Engineer: What is the target, and where is the nanobody meant to sit?

Analyst: The target is TcrX, a putative transcriptional regulatory protein from Calidithermus. The site is a mostly helical surface with a loop at its edge.

Engineer: Here is the target sequence: MARVLIIEDGLMIQGYLRRVLRVAGFQVESVLSGEEGLKAVREYRPEVVILDYWLPGANGLTVLSQLKLERPGLPVILLTANDDPEVRREALALGADRFEVKPIDPQRLLDVVQGVLGTASG

And the starting nanobody: QVQLVESGGGLVQAGDSLTLSCAASGRTSSIVIMGWFRQHPGKEREFVASIILIVGLTYYADSVKGRFTISRDDVKNMVYLQMNSLKPEDTAVYYCAAMRRVRPIGRPELYDYWGQGTQVTVSS

A model of the two together, with the target as the first chain:
């Protein structure tokens, strides 16, 4: 089953995401910062990343750009409370495969994750 | 369409400084990376420096680290290459290039748009 990496410092939302994905059969690893996320991409080799915009030490757009430099074909879902149209536009320009707003229900989360795994990145 | 126009090349002495400029025009909102490549006579284009425009991250070839600085002016859609402590080995045609997606920065074939190039000649 596909490997998912969650980069999210909010422990309650992180736990929710892990539970929903693991019940659906995904392998899931989670980290609390962008730096740990970049390390985990190299070591865990996830097939999709769920990334928060607000992270300790760096915003999610910086992390997104670094992930895409290392692995342009790695799907990245930005999941954030920040629904600023400018942030959405910038995330998509930097290569985010999806931009989703918190809160997200379980079925929507699964649809989004399965959708990016089923789509070849161009 | 995006057009890139380089300026600032010329003939200088070893040890001198020179600033290259690249003006982007057209649908510039589609550009996410701008950078500089150079081509020595008879050689392939090689990476010099790049910047991810939205986030301001910069990258340099090892041969120019500490001597060259890439910077940007988002209002004017300009990117600059400040070249200090120039050496005869820096003699090349310098090209501005731009990318619509974040991809490996050192691979010229991944860049979507290219300028015409500007000659930099560094004499002993």
């Amino acid at each position: 089953m596909a490997r998912v990496l969650i980069i999210e410092d909010g422990l309650m939302i992180q736990g929710y995401l892990r539970r929903v994905l693991r019940v659906a059969g995904f392998q899931v690893e989670s980290v609390l910062s962008g730096e740990e996320g970049l390390k985990a991409v190299r070591e865990y080799r996830p097939e999709v990343v769920i990334l928060d915009y607000w992270l300790p030490g760096a915003n999610g757009l910086t992390v997104l750009s670094q992930l895409k430099l290392e692995r342009p074909g790695l799907p990245v879902i930005l999941l954030t409370a920040n629904d600023d149209p400018e942030v959405r536009r910038e995330a998509l320009a930097l290569g985010a495969d999806r931009f989703e707003v918190k809160p997200i229900d379980p079925q929507r989360l699964l649809d989004v994750v399965q959708g990016v795994l089923g789509t070849a990145s161009g | 369409q995006v057009q890139l126009v380089e300026s600032g090349g010329g003939l200088v002495q070893a040890g001198d400084s020179l600033t290259l400029s690249c003006a982007a025009s057209g649908r510039t909102s589609s550009i996410v990376i701008m950078g500089w490549f150079r081509q020595h006579p008879g050689k392939e284009r090689e990476f010099v420096a790049s910047i991810i425009l939205i986030v301001g991250l910069t990258y340099y070839a090892d041969s120019v680290k500490g001597r060259f600085t890439i910077s940007r002016d988002d209002v004017k859609n300009m990117v600059y290459l400040q070249m200090n402590s120039l050496k005869p080995e820096d003699t090349a045609v310098y090209y501005c290039a731009a990318m619509r997606r974040v991809r490996p920065i050192g691979r010229p074939e991944l860049y979507d748009y290219w300028g015409q190039g500007t000659q930099v000649t560094v004499s002993s």

Numbering sequentially along each chain, how do they meet?

Analyst: In the binder's CDR2, Ile52 rests against target Ser65 and Leu69, Ile54 against Glu90 and Leu94, Val55 against Leu61, Leu57 against Thr62 and Gln66, and Tyr59 against Leu69. In CDR3, Val102 meets target Lys68, Leu69 and Leu94, and Pro104 meets Pro72. CDR1 places Val32 on target Ala93. All structures and binding effects here are computed, and none has been checked by experiment.

Engineer: What does R101K/V102Q do to that starting design?

Analyst: Computed binding goes up sharply, and this design becomes the reference. Binder Arg101 has no steady contact, whereas Lys101 lies against target Ala93. Gln102 keeps valine's contacts with target Leu69 and Leu94 and trades Lys68 for Ser65. It hydrogen-bonds to the Ser65 side chain and the backbones of Ser65 and Leu94, while its own backbone bonds to that of Ala93. These gains probably outweigh the lost packing of binder Val32 on Ala93 and Ile52 on Leu69, though this design cannot separate the two mutations.

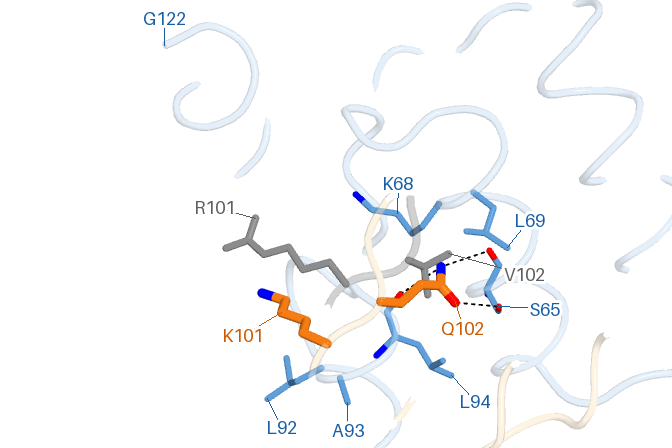
R101K/V102Q near target Ser65, Lys68, Leu69, Ala93 and Leu94, with old side chains gray, new ones orange and target residues blue. In every panel, a dashed line is a polar contact in that particular model; a bond that most other predictions lack is treated as absent in the text.

Engineer: With those carried forward, what about V55I in CDR2?

Analyst: Predicted binding is weaker. Isoleucine meets target Leu61 and Thr62 just as valine does. Its extra carbon finds no new partner and may fit less comfortably, but the contacts alone don't explain the loss.

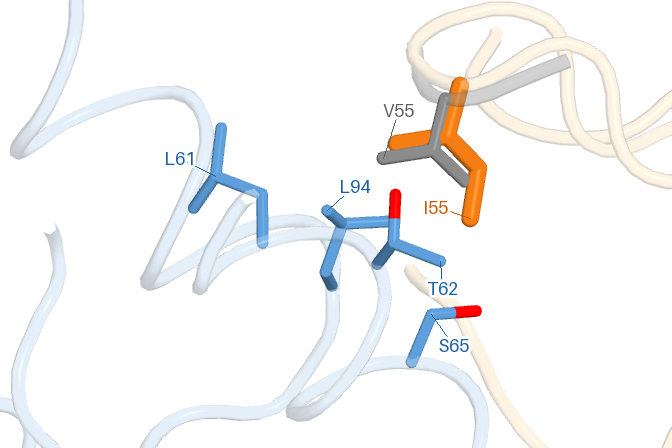
V55I beside target Leu61, Thr62, Ser65 and Leu94.

Engineer: How does I52T fare in the same loop?

Analyst: It is predicted to impair binding greatly. In the reference, binder Ile52 only grazes target Ser65, Leu69 and Leu94, and threonine grazes just Ser65 and Leu69. So small a change hardly accounts for the result. Perhaps the larger, nonpolar side chain supports the shape of CDR2.

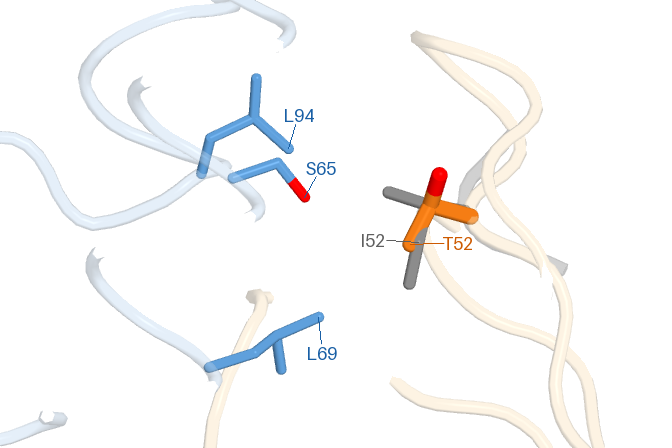
I52T with target Ser65, Leu69 and Leu94.

Engineer: And I54M, also in CDR2?

Analyst: Computed binding goes down a long way. Methionine retains isoleucine's contacts with target Glu90 and Leu94, and binder Ile52 even regains its packing against Leu69, so the contacts offer no explanation. A flexible, unbranched chain may cost more to hold in place.

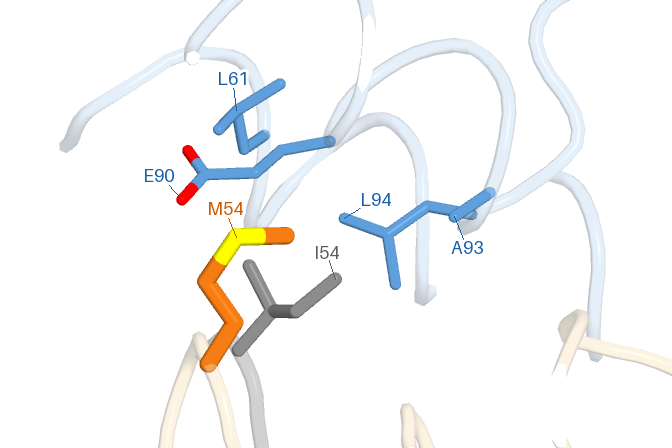
I54M among target Leu61, Glu90, Ala93 and Leu94.

Engineer: What happens with Q102I in CDR3?

Analyst: Predicted binding is much weaker. Isoleucine fits against target Ser65, Lys68, Leu69 and Leu94, but all of glutamine's hydrogen bonds vanish, including the backbone link to Ala93. Binder Val32 regains Ala93, while Lys101 loses it and Pro104 leaves target Pro72. Nonpolar packing here apparently cannot replace the polar anchoring.

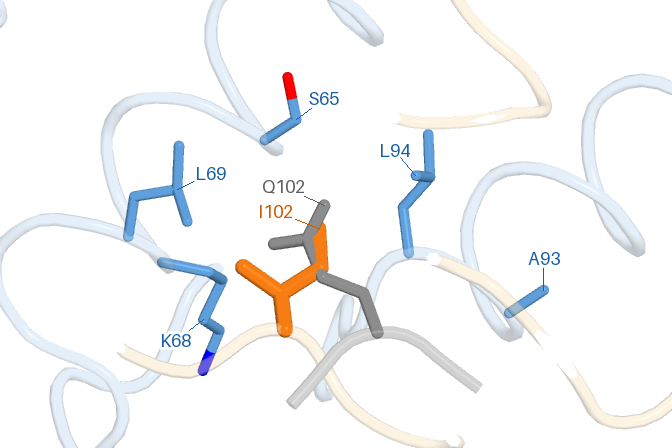
Q102I with target Ser65, Lys68, Leu69, Ala93 and Leu94.

Engineer: What about changing two CDR3 positions, with Q102R/P104Q?

Analyst: The pair is predicted to impair binding severely. The design has no reliable placement on the target, so its contacts are unknown. It replaces the amide that bonds to target Ser65 with a longer, charged group and removes the rigid ring beside Pro72. Either mutation could be responsible.

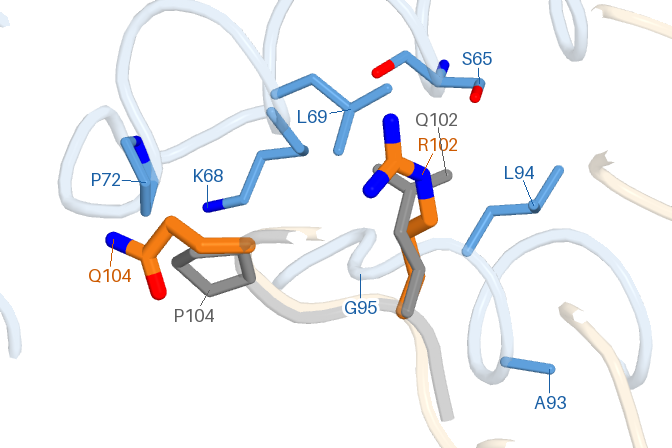
Q102R/P104Q overlaid on the reference pose, near target Ser65, Leu69, Pro72 and Leu94.

Engineer: Back in CDR2, what does Y59I do?

Analyst: Computed binding goes down steeply. Binder Tyr59 lies against target Leu69 in the reference, but with isoleucine the binding geometry is uncertain. The broad aromatic ring plausibly covers that leucine in a way a shorter, branched chain cannot.

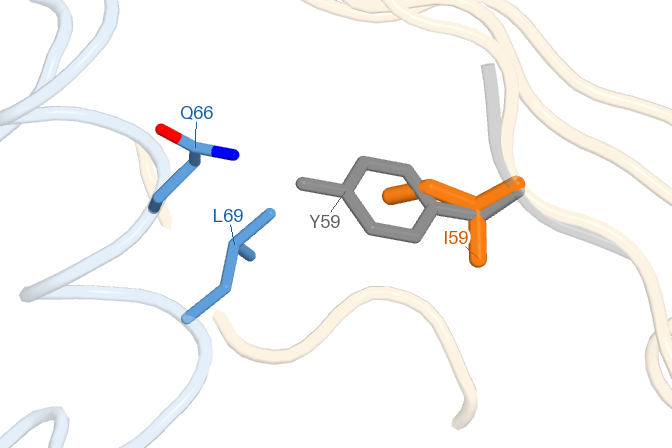
Y59I superimposed on the reference pose, with target Gln66 and Leu69.

Engineer: How about R103V in CDR3?

Analyst: Predicted binding is far weaker. Both arginine and valine only brush target Leu69, yet binder Lys101 loses its contact with Ala93. That suggests an indirect effect on how CDR3 is held.

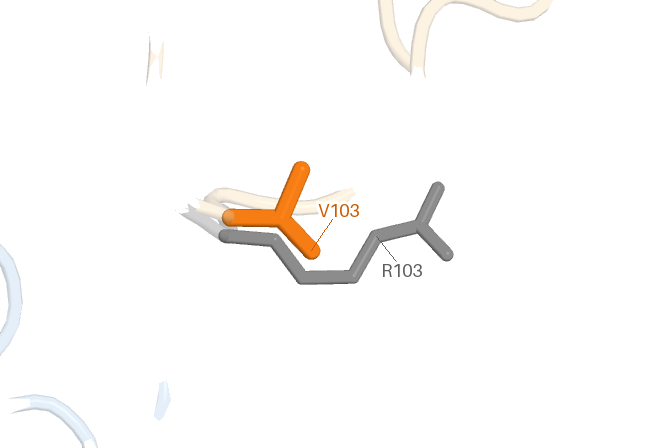
R103V, with no target residue near enough to be drawn.

Engineer: And if the design is Y59I/R103K?

Analyst: Computed binding again goes down heavily, and no dependable pose emerges. Lysine keeps the positive charge of binder Arg103, but the ring against target Leu69 is gone. Since Y59I alone causes a large predicted loss, this says little about whether lysine is tolerated.

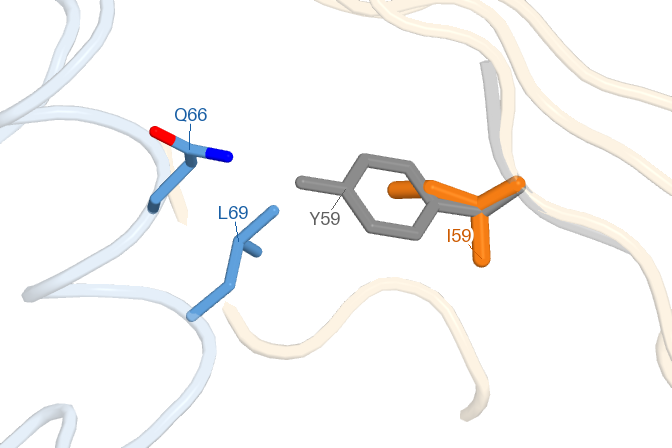
Y59I from the paired design, overlaid on the reference pose beside target Gln66 and Leu69.

Engineer: What does Q102N give?

Analyst: Much weaker predicted binding, with no trustworthy placement of the binder. Asparagine has the same amide as glutamine on a chain one carbon shorter. It probably cannot reach the hydrogen-bonding partners on target Ser65 and Leu94.

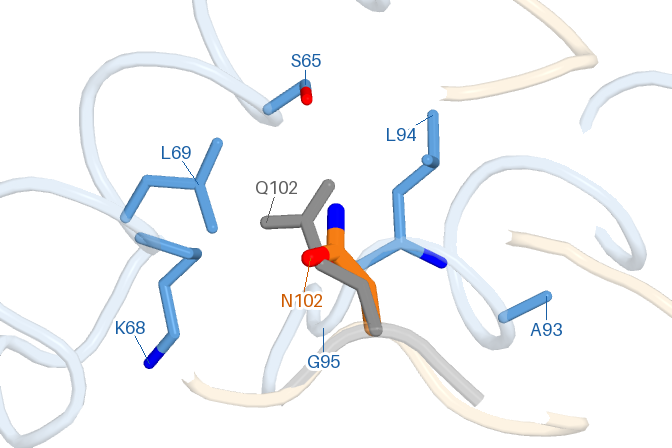
Q102N laid onto the reference pose, with target Ser65, Lys68, Leu69, Ala93 and Leu94.

Engineer: And Q102L?

Analyst: It is predicted to impair binding, though less than isoleucine or asparagine. Leucine keeps the packing against target Ser65, Leu69 and Leu94 and the backbone bond to Ala93. The side-chain hydrogen bonds go, as do the contacts of binder Lys101 with Ala93 and Pro104 with Pro72. Valine and isoleucine both lack that backbone bond, so branching next to the backbone may hinder it.

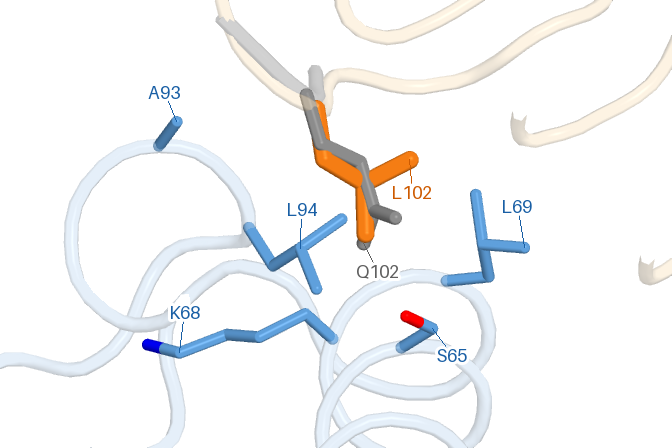
Q102L among target Ser65, Lys68, Leu69, Ala93 and Leu94.

Engineer: What about V55D/P104F, spanning CDR2 and CDR3?

Analyst: Computed binding goes down markedly, and the pose is too uncertain to assign contacts. Aspartate brings a charge where valine meets target Leu61 and Thr62, and phenylalanine adds bulk where proline meets Pro72. Both are plausible liabilities, but their effects can't be separated.

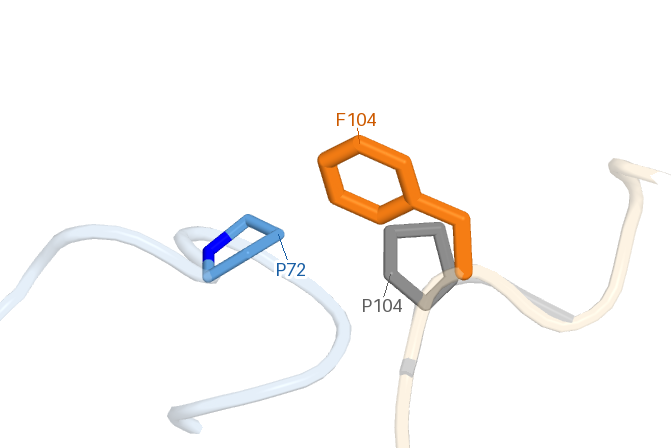
P104F from the paired design, superimposed on the reference pose beside target Pro72.

Engineer: What does I33V do in CDR1?

Analyst: Predicted binding is stronger, so this design becomes the reference, with I33V joining R101K/V102Q. Neither isoleucine nor valine makes a steady target contact, so direct contacts don't explain the gain. The smaller side chain might let the binding loops settle more favorably.

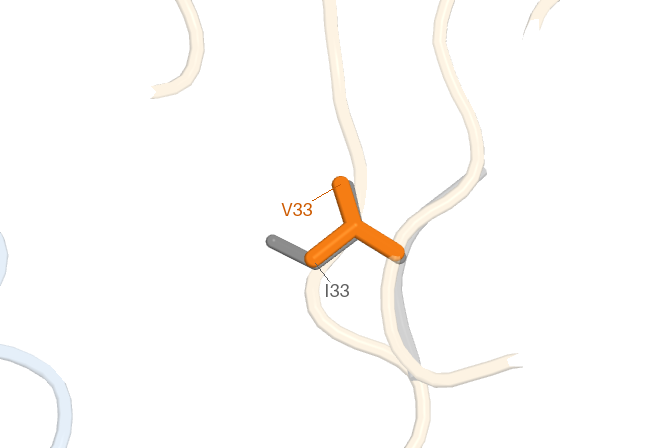
I33V, with no target residue close enough to show.

Engineer: On that background, how does V32I/L57P fare?

Analyst: It is predicted to impair binding greatly, leaving the placement unresolved. In the reference, CDR1's Val32 lightly touches target Ala93 and Leu94, and CDR2's Leu57 rests on Thr62 and Gln66. Proline has less reach and could distort the backbone, though the larger residue at 32 may also contribute.

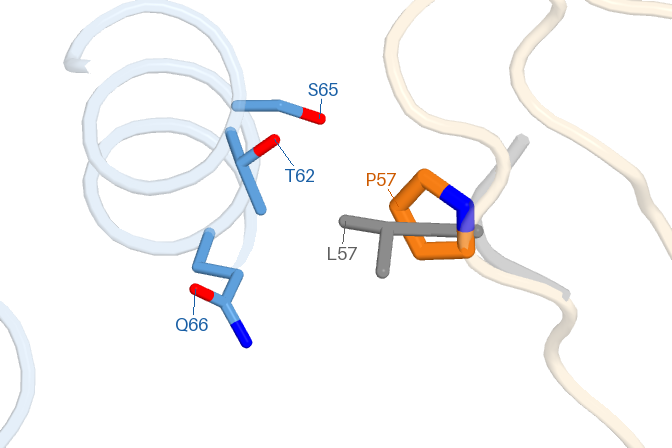
L57P from the paired design, overlaid on the reference pose with target Thr62, Ser65 and Gln66.

Engineer: And S29E in CDR1?

Analyst: Computed binding is essentially unchanged, and the reference stays. Binder Ser29 just grazes target Arg89. Glutamate could in principle pair with that arginine, but it makes no steady contact.

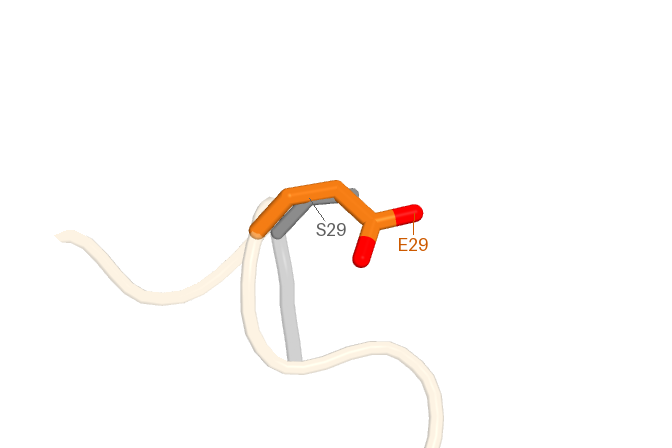
S29E, with no target residue within drawing range.

Engineer: Which design comes out best overall?

Analyst: I33V/R101K/V102Q, whose predicted binding is far stronger than the starting design's: QVQLVESGGGLVQAGDSLTLSCAASGRTSSIVVMGWFRQHPGKEREFVASIILIVGLTYYADSVKGRFTISRDDVKNMVYLQMNSLKPEDTAVYYCAAMRKQRPIGRPELYDYWGQGTQVTVSS

Its interface is modeled with confidence. Binder Gln102 keeps its hydrogen bonds to target Ser65 and Ala93 and its packing against Leu94, although the bond to the Leu94 backbone no longer appears. Binder Ile105 also rests on target Leu69.

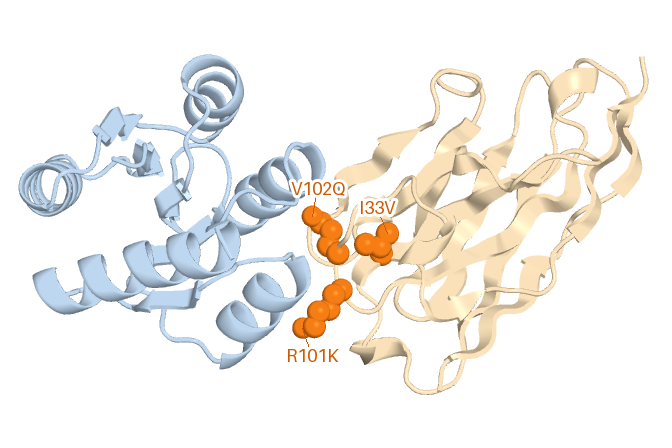
The whole final complex, with the target pale blue, the binder pale orange and side chains that differ from the start as orange spheres.

Engineer: So what does this target want from a binder?

Analyst: The predictions favor glutamine at binder position 102, apparently because it can hydrogen-bond to target Ser65 while lying against Leu69 and Leu94. Around it, they favor Lys101 on target Ala93 and Pro104 on Pro72, though neither position is changed alone. In CDR2 they favor closely fitted, largely nonpolar side chains: isoleucine at 52 and 54, compact valine at 55 and an aromatic ring at 59, with leucine retained at 57. Val33 and Arg103 are preferred despite little or no target contact.

They disfavor a shorter amide or a purely nonpolar chain at 102, and even modest CDR2 swaps such as V55I or I54M. Aspartate at 55, proline at 57 and arginine at 102 are also suspect, although the evidence comes only from paired mutations.